Student: The target is a Nudix hydrolase domain-containing protein from Desulfovibrio.

Target sequence: MDQSLYPGLKNAASFLEVVDGRNAPLCIMAEKDVLRQRLRHRATALLIRDSTGRALLSFREGQGWGFSSFAMVRAGQSFEECARDMLQEDWGEQGGRLLSLGLCPPCRESRQAFVALFEARLPAALAAQKALDPDRSMLLDYDELKGLGAHFGDLLSPFMRVAVQGGYVRPR

Starting binder: SEEDLFEKLREILASAGGYEDERVEFLEKALKRGNFALVKVIAKEYGFSLEDIEKLKEALIEVKK

The predicted pose of the binder on its target:
């Protein structure tokens, strides 16, 4: 196989699908150009829950506390495939049930991405293990997450605030 | 007593300035529930003494024994 035909496909999610206002495909462009031009694209957010229903938030430098995992959907990748890849790569869960929480329309806080929101549950021991570093992750029940958004909302990433205020994160 | 510890928390927050009663109540509830990670996150961002928060955490655990 001539590897010169596919020089970045192996290593990077460097190409995104640009979509219209109804999430219909328009073209494929390099990630940097999509973001620089503020074009609509696709992303996926994953919320991890433990066995008691607490949500695991992850800290992202320069953004704040947000969804457990977040990634742009690569060209040729579905929302669900992106969510499954994040679940496996970040959380080690190979066959867990993904529950769709909905599709958030493009907004400034997502940098014009349609964001598909998914939830997955981890065994309590694994969730607790993943939350051991309080600088990087924390577990919140629903009342704590709502209160954080209401009283200390500047600690949440911009998109996390949108999702909480939009009712996408529900008590479980 | 547990109530004495929460009065100390209120004093710490008041000395930091500008906190509303609703923020104080939220942090008090988080401490009572034992979510010390959440309290530390807030304390770190808003400049509370993390050492004081650790002392309150340890005192609260001891009182609840």
């Amino acid at each position: 196989m001539d590897q010169s035909l596919y020089p970045g496909l192996k290593n990077a999610a460097s190409f995104l699908e640009v979509v219209d206002g109804r999430n219909a495909p328009l073209c494929i462009m390099a990630e940097k150009d999509v973001l620089r031009q503020r074009l609509r694209h696709r992303a996926t957010a994953l919320l991890i829950r433990d066995s008691t229903g607490r949500a695991l938030l992850s800290f992202r430098e320069g953004q704040g506390w947000g969804f457990s995992s977040f990634a742009m959907v690569r060209a040729g990748q579905s929302f669900e495939e992106c969510a499954r890849d994040m679940l496996q790569e970040d959380w080690g869960e190979q066959g867990g049930r993904l529950l769709s929480l909905g599709l958030c329309p493009p907004c400034r806080e997502s940098r014009q991405a349609f964001v598909a929101l998914f939830e997955a549950r981890l065994p309590a021991a694994l969730a607790a293990q993943k939350a051991l570093d309080p600088d990087r992750s924390m577990l919140l029940d629903y009342d704590e997450l709502k209160g954080l958004g209401a009283h200390f909302g500047d600690l949440l990433s911009p998109f996390m605030r949108v999702a909480v205020q939009g009712g996408y994160v529900r008590p479980r | 007593s547990e109530e004495d510890l929460f009065e100390k928390l209120r004093e710490i927050l008041a000395s930091a300035g500008g906190y509303e009663d609703e923020r104080v109540e939220f942090l008090e509830k988080a401490l009572k529930r034992g979510n010390f990670a959440l309290v530390k996150v807030i304390a770190k961002e808003y400049g509370f003494s993390l050492e004081d928060i650790e002392k309150l955490k340890e005192a609260l655990i001891e009182v609840k024994k």

All structures and binding changes here are computed predictions, not measurements.

What is your best estimate of how R23Q/V41I affects binding?

Tutor: It preserves it, by this estimate. In the binder's second helix, Gln23 keeps arginine's hydrogen bond to the backbone of target His151, though it packs less against that residue. In its third helix, Ile41 meets target Trp65 and Met138 as valine does. The starting design remains the incumbent.

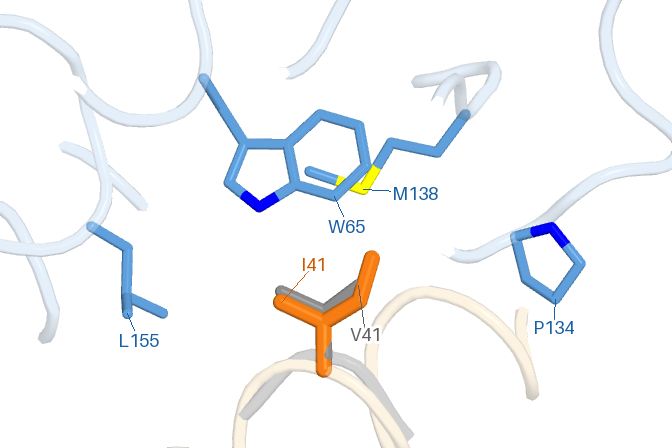
V41I beside target Trp65 and Met138, with the old side chain gray, the new one orange and target residues blue. Throughout, dashed lines are the polar contacts of just the one model drawn; the text follows the consensus of the predictions, so the two can differ.

Student: Does L38F/Y46N do anything to binding?

Tutor: Yes, it is predicted to weaken it. Phe38 retains leucine's contacts with target Met138, Leu140, Glu144 and Leu148. Asn46, however, hardly reaches target Phe152 and Leu155, which tyrosine covers, and loses the hydrogen bond to Asp154. Removing that ring may be the cost.

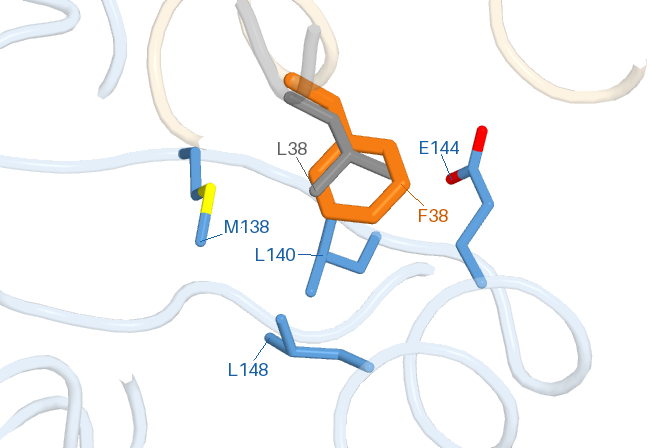
L38F among target Met138, Leu140, Glu144 and Leu148.

Student: Is A37V/K44R deleterious?

Tutor: No, it is modelled as neutral, and is not kept. Val37 rests on target Pro134 and Met138, which alanine only grazes, and Arg44 preserves lysine's salt bridge to target Asp135.

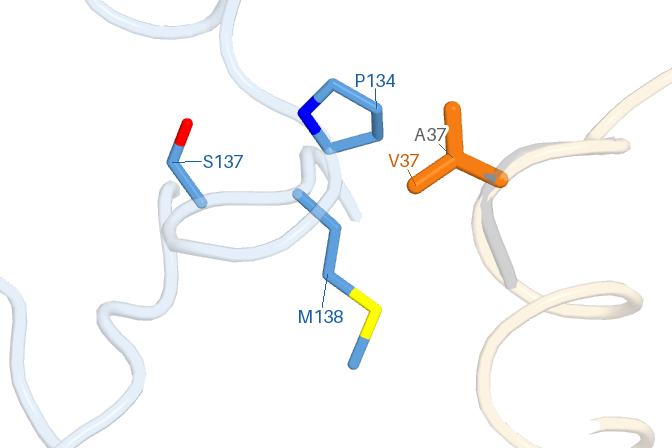
A37V near target Pro134 and Met138.

Student: Following F26Y/I61E, how does the binder compare with the incumbent?

Tutor: It is predicted to bind better, and becomes the incumbent. Tyr26 keeps the ring's packing against target Glu144, Gly147, Leu148, His151 and Phe152, while adding hydrogen bonds to the backbone of Glu144 and Leu148. Glu61, in the fourth helix, has no lasting target contact. The hydroxyl is the likelier explanation, though the replacements come together.

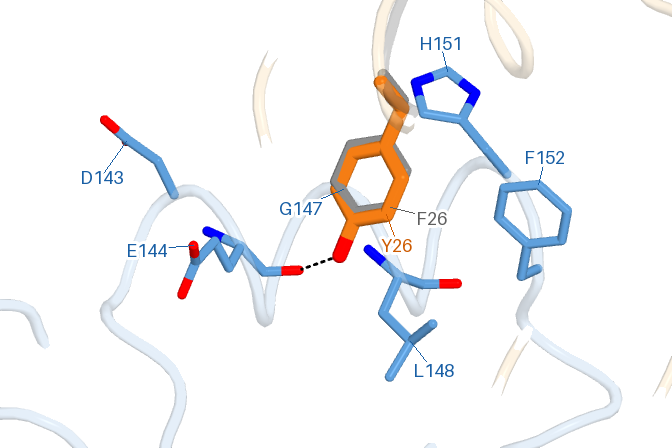
F26Y beside target Glu144, Leu148, His151 and Phe152.

Student: Would you estimate that R23E/Y26R strengthens, weakens or preserves binding?

Tutor: It weakens it greatly, by this estimate. No reliable binding arrangement emerges, so new contacts cannot be read. Reversing the charge at binder position 23 and putting a charge in place of the well-packed ring could both be responsible.

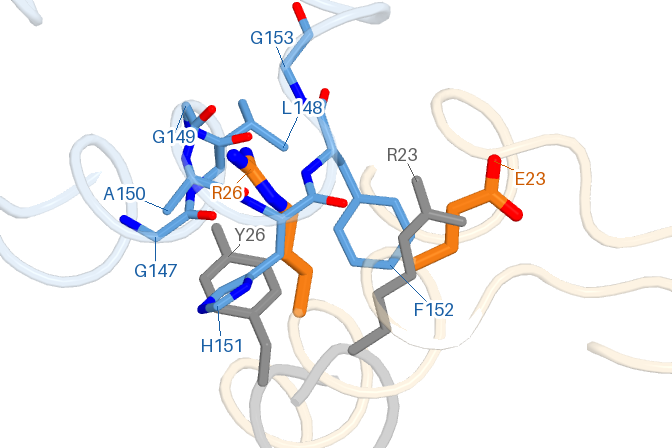
R23E/Y26R laid onto the earlier design's pose, near target Leu148, His151 and Phe152.

Student: Does R23K/Y26F change binding at all?

Tutor: Yes, the prediction is weaker binding. Both new side chains keep their packing, but Lys23 loses the hydrogen bond to target His151, and Phe26 loses those to Glu144 and Leu148. This suggests that bonding to the target's backbone adds something to packing alone.

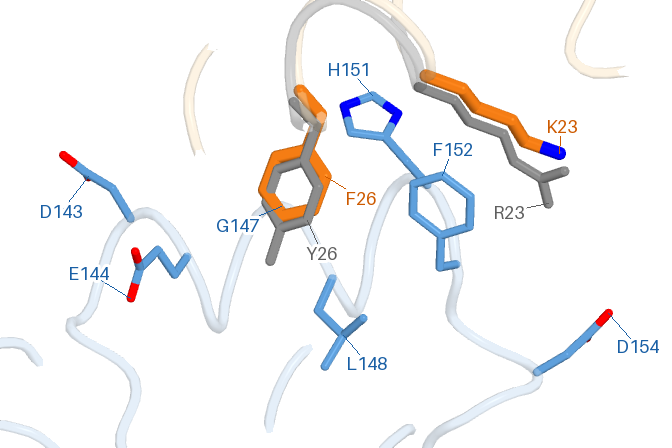
R23K/Y26F near target Glu144, Leu148, His151 and Phe152.

Student: Is Y26L/Y46H harmful to binding?

Tutor: Yes, in the model. Leu26 reaches only target Gly147 and Phe152, giving up tyrosine's other packing and its hydrogen bonds. His46 still meets Phe152, so the smaller footprint at position 26 is the more visible loss.

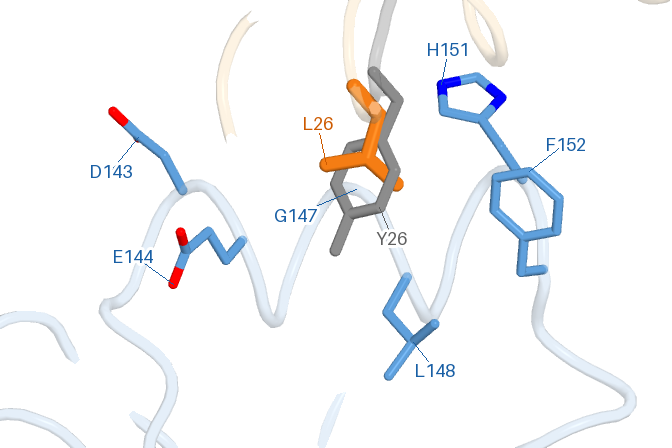
Y26L beside target Gly147, Leu148 and Phe152.

Student: How does Y26G/N35S compare with the incumbent?

Tutor: It is expected to bind far worse, with no dependable placement on the target. Glycine removes the ring and can destabilize a helix. Serine shortens the binder's loop residue Asn35, which in the incumbent hydrogen-bonds to target Glu144 and the backbone of Leu139. Either could contribute.

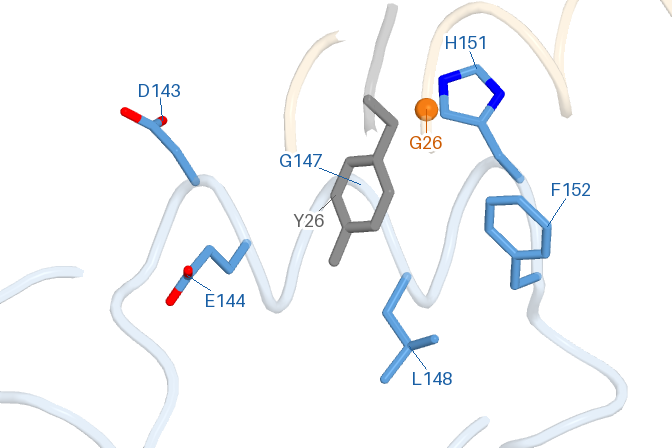
Y26G with target Glu144, Leu148, His151 and Phe152.

Student: What is your estimate for K40R/Y46F?

Tutor: Binding strengthens, by this estimate, and both replacements carry forward. Lys40 has no stable contact, whereas Arg40 lies against target Pro134 and forms a salt bridge with Asp135, as binder Lys44 loses its own. Phe46 stays on target Phe152, so that hydroxyl seems dispensable. Their separate shares are unknown.

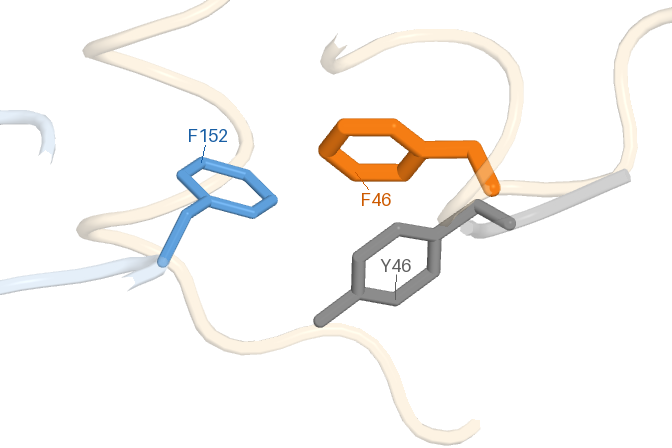
Y46F beside target Phe152, with the old binder laid onto the new pose.

Student: Does I42P/E45D do anything to binding?

Tutor: Yes, it sharply weakens predicted binding. Pro42 still touches target Phe152, but proline lacks the backbone hydrogen a helix needs and may distort the third helix. The shorter Asp45 loses glutamate's contact with Phe152 and scarcely reaches target Leu155.

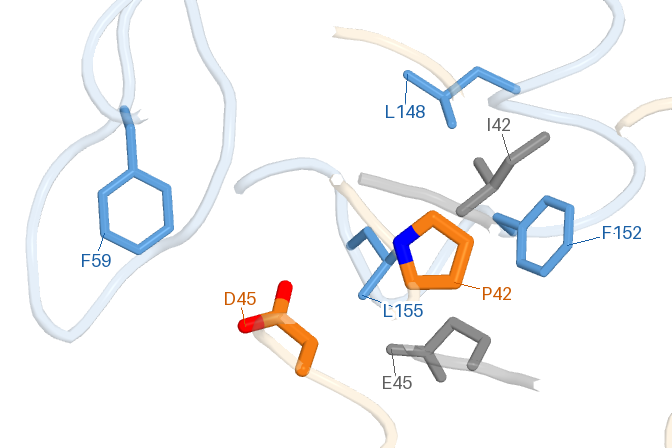
I42P/E45D near target Phe152 and Leu155.

Student: Is R40L/I42L deleterious?

Tutor: Yes, according to the prediction. Leu40 keeps contact with target Pro134 but cannot form the salt bridge to Asp135, which returns to binder Lys44. Leu42 still meets target Phe152. The missing charge or leucine's different branching may matter.

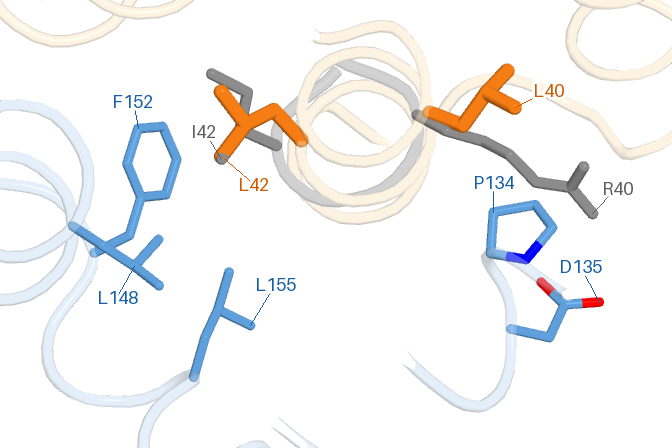
R40L/I42L near target Pro134, Asp135 and Phe152.

Student: Following L38M/E45D, where does the binder stand?

Tutor: Far below the incumbent in predicted binding. Met38 trades target Met138 for Leu148. Asp45 leaves target Phe152 and sits near Asp154, a like charge. Both variants with Asp45 fare very poorly, which casts suspicion on it without isolating it.

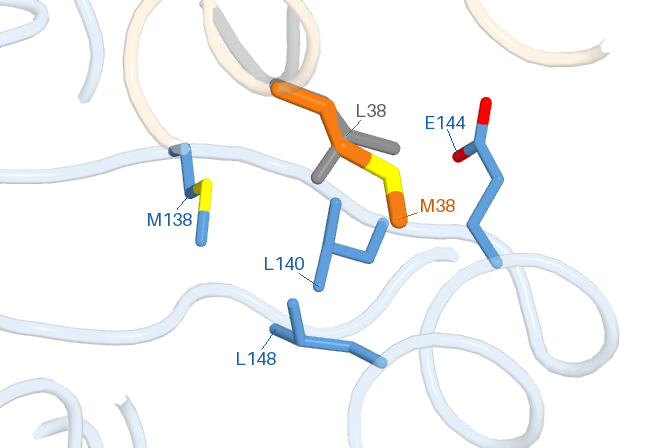
L38M among target Met138, Leu140, Glu144 and Leu148.

Student: Would you expect K29F/K44R to strengthen, weaken or preserve binding?

Tutor: It strengthens it, by this estimate, giving a new incumbent. In the second helix, Lys29 only brushes target Asp143, while Phe29 packs against both Asp143 and Glu144. Even acidic residues offer carbon atoms for a ring to lie on. Position 44 has no persistent contact before or after, so Phe29 is the more plausible contributor.

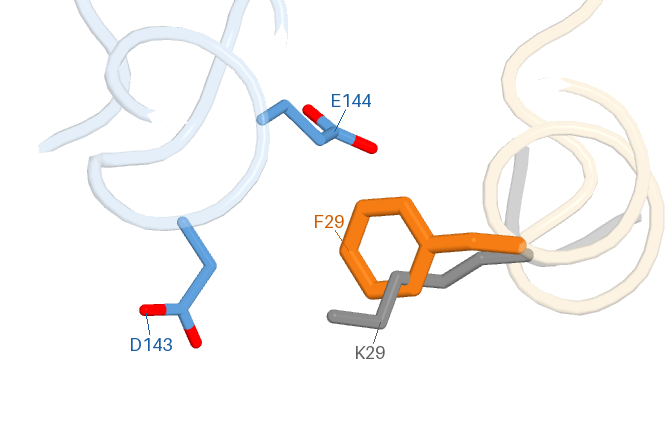
K29F beside target Asp143 and Glu144.

Student: Does A37N/V41I affect binding?

Tutor: Yes, it is computed to weaken it. Asn37 gains packing on target Pro134 and Met138, and Ile41 keeps Trp65 and Met138, so the contacts do not explain the decline. Asparagine may suit a helix and this nonpolar patch poorly.

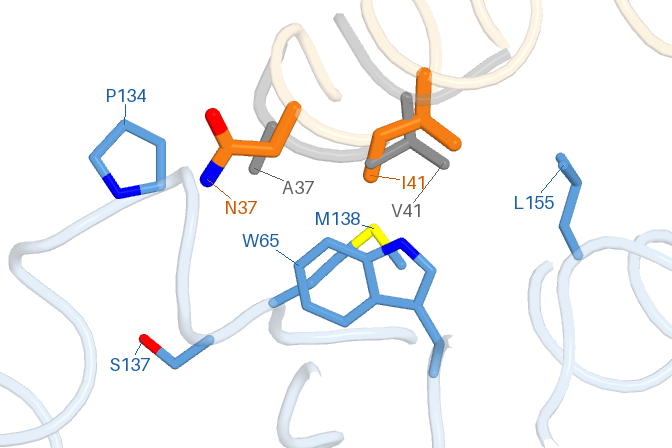
A37N/V41I near target Trp65, Pro134 and Met138.

Student: Is R23Q/E45K detrimental?

Tutor: Yes, as modelled. In this incumbent, Arg23 also forms a salt bridge with target Asp154, which Gln23 cannot. Lys45 makes its own bridge to Asp154 but loses target Leu155. Relieving glutamate's repulsion apparently does not make up for those losses.

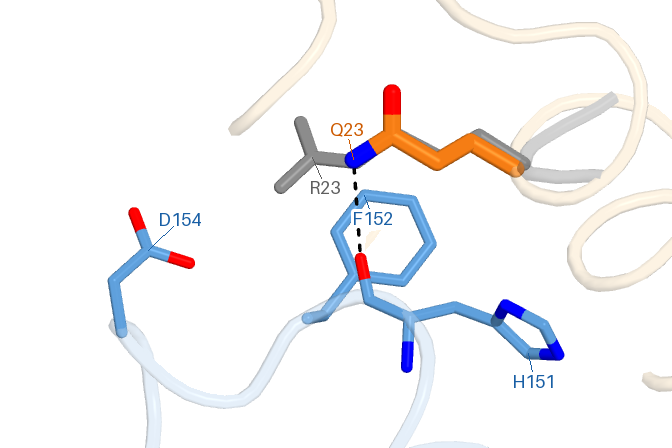
R23Q beside target His151, Phe152 and Asp154.

Student: How does E22Y/E45Y compare with the incumbent?

Tutor: It is predicted to bind worse. Tyr22 touches target His151, just as glutamate does. Tyr45 removes the like charge near target Asp154 and keeps Phe152, but loses Leu155, a contact that may be worth more than the repulsion costs.

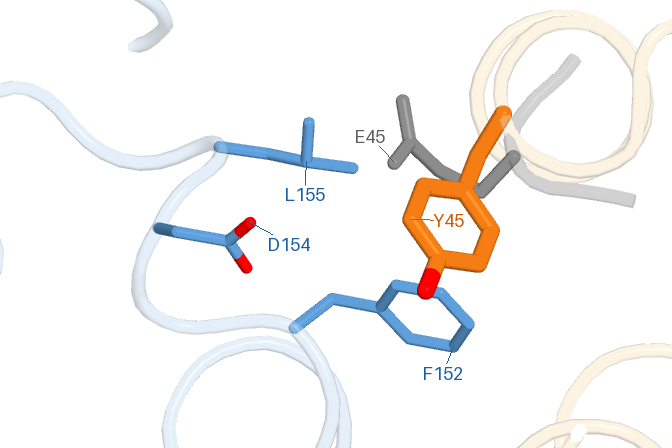
E45Y near target Phe152, Asp154 and Leu155.

Student: And your estimate for R23Q/N35Q?

Tutor: Binding weakens, by this estimate. Gln35 retains asparagine's hydrogen bonds to target Leu139 and Glu144. But Gln23 again gives up the salt bridge to target Asp154, and binder Arg33 loses its bridge to Asp143, which may account for the decline.

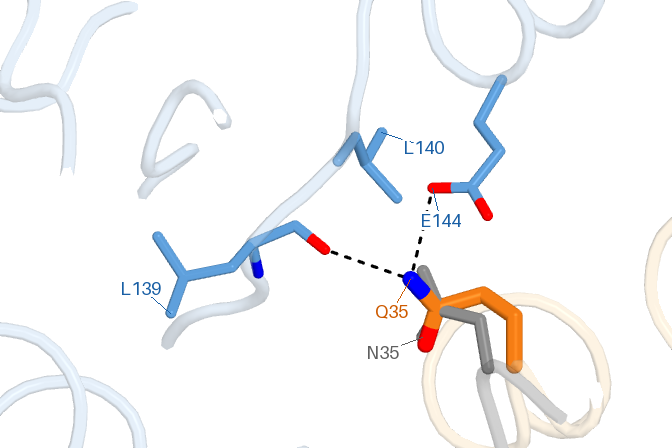
N35Q beside target Leu139, Leu140 and Glu144.

Student: Which design is best overall?

Tutor: The one carrying F26Y/K29F/K40R/K44R/Y46F/I61E. It is predicted to bind far better than the start, with a confidently modelled interface.

Its sequence: SEEDLFEKLREILASAGGYEDERVEYLEFALKRGNFALVRVIAREFGFSLEDIEKLKEALEEVKK

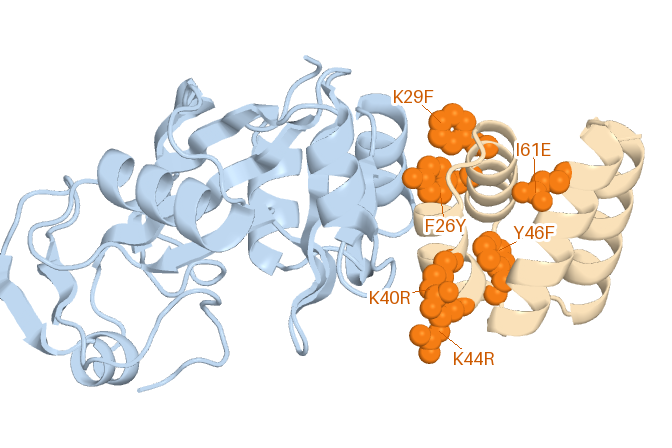
The whole final complex, with the target pale blue, the binder pale orange and side chains that differ from the start as orange spheres.

Student: What does this target want from a binder?

Tutor: The predictions favor two helices covering the patch around target Leu148, His151 and Phe152. Binder Tyr26 appears central, combining broad ring packing with hydrogen bonds to the target's backbone. Phe29 extends the packing over target Asp143 and Glu144, while nonpolar Leu38, Val41, Ile42 and Phe46 cover target Leu140, Trp65, Met138 and Phe152.

Around these, the favored design places arginines against the target's acids: Arg23 at Asp154, Arg33 at Asp141, Asp143 and Glu144, and Arg40 at Asp135. Binder Asn35 bonds to the backbone of target Leu139, and Glu45 reaches both target Phe152 and Leu155.

The predictions disfavor variants that lose the ring at binder position 26 or 46, strip the positive charge from 23 or 40 once it forms a salt bridge, shorten Glu45, or put proline in the third helix. Since every variant pairs two replacements, these preferences for single positions remain inferences.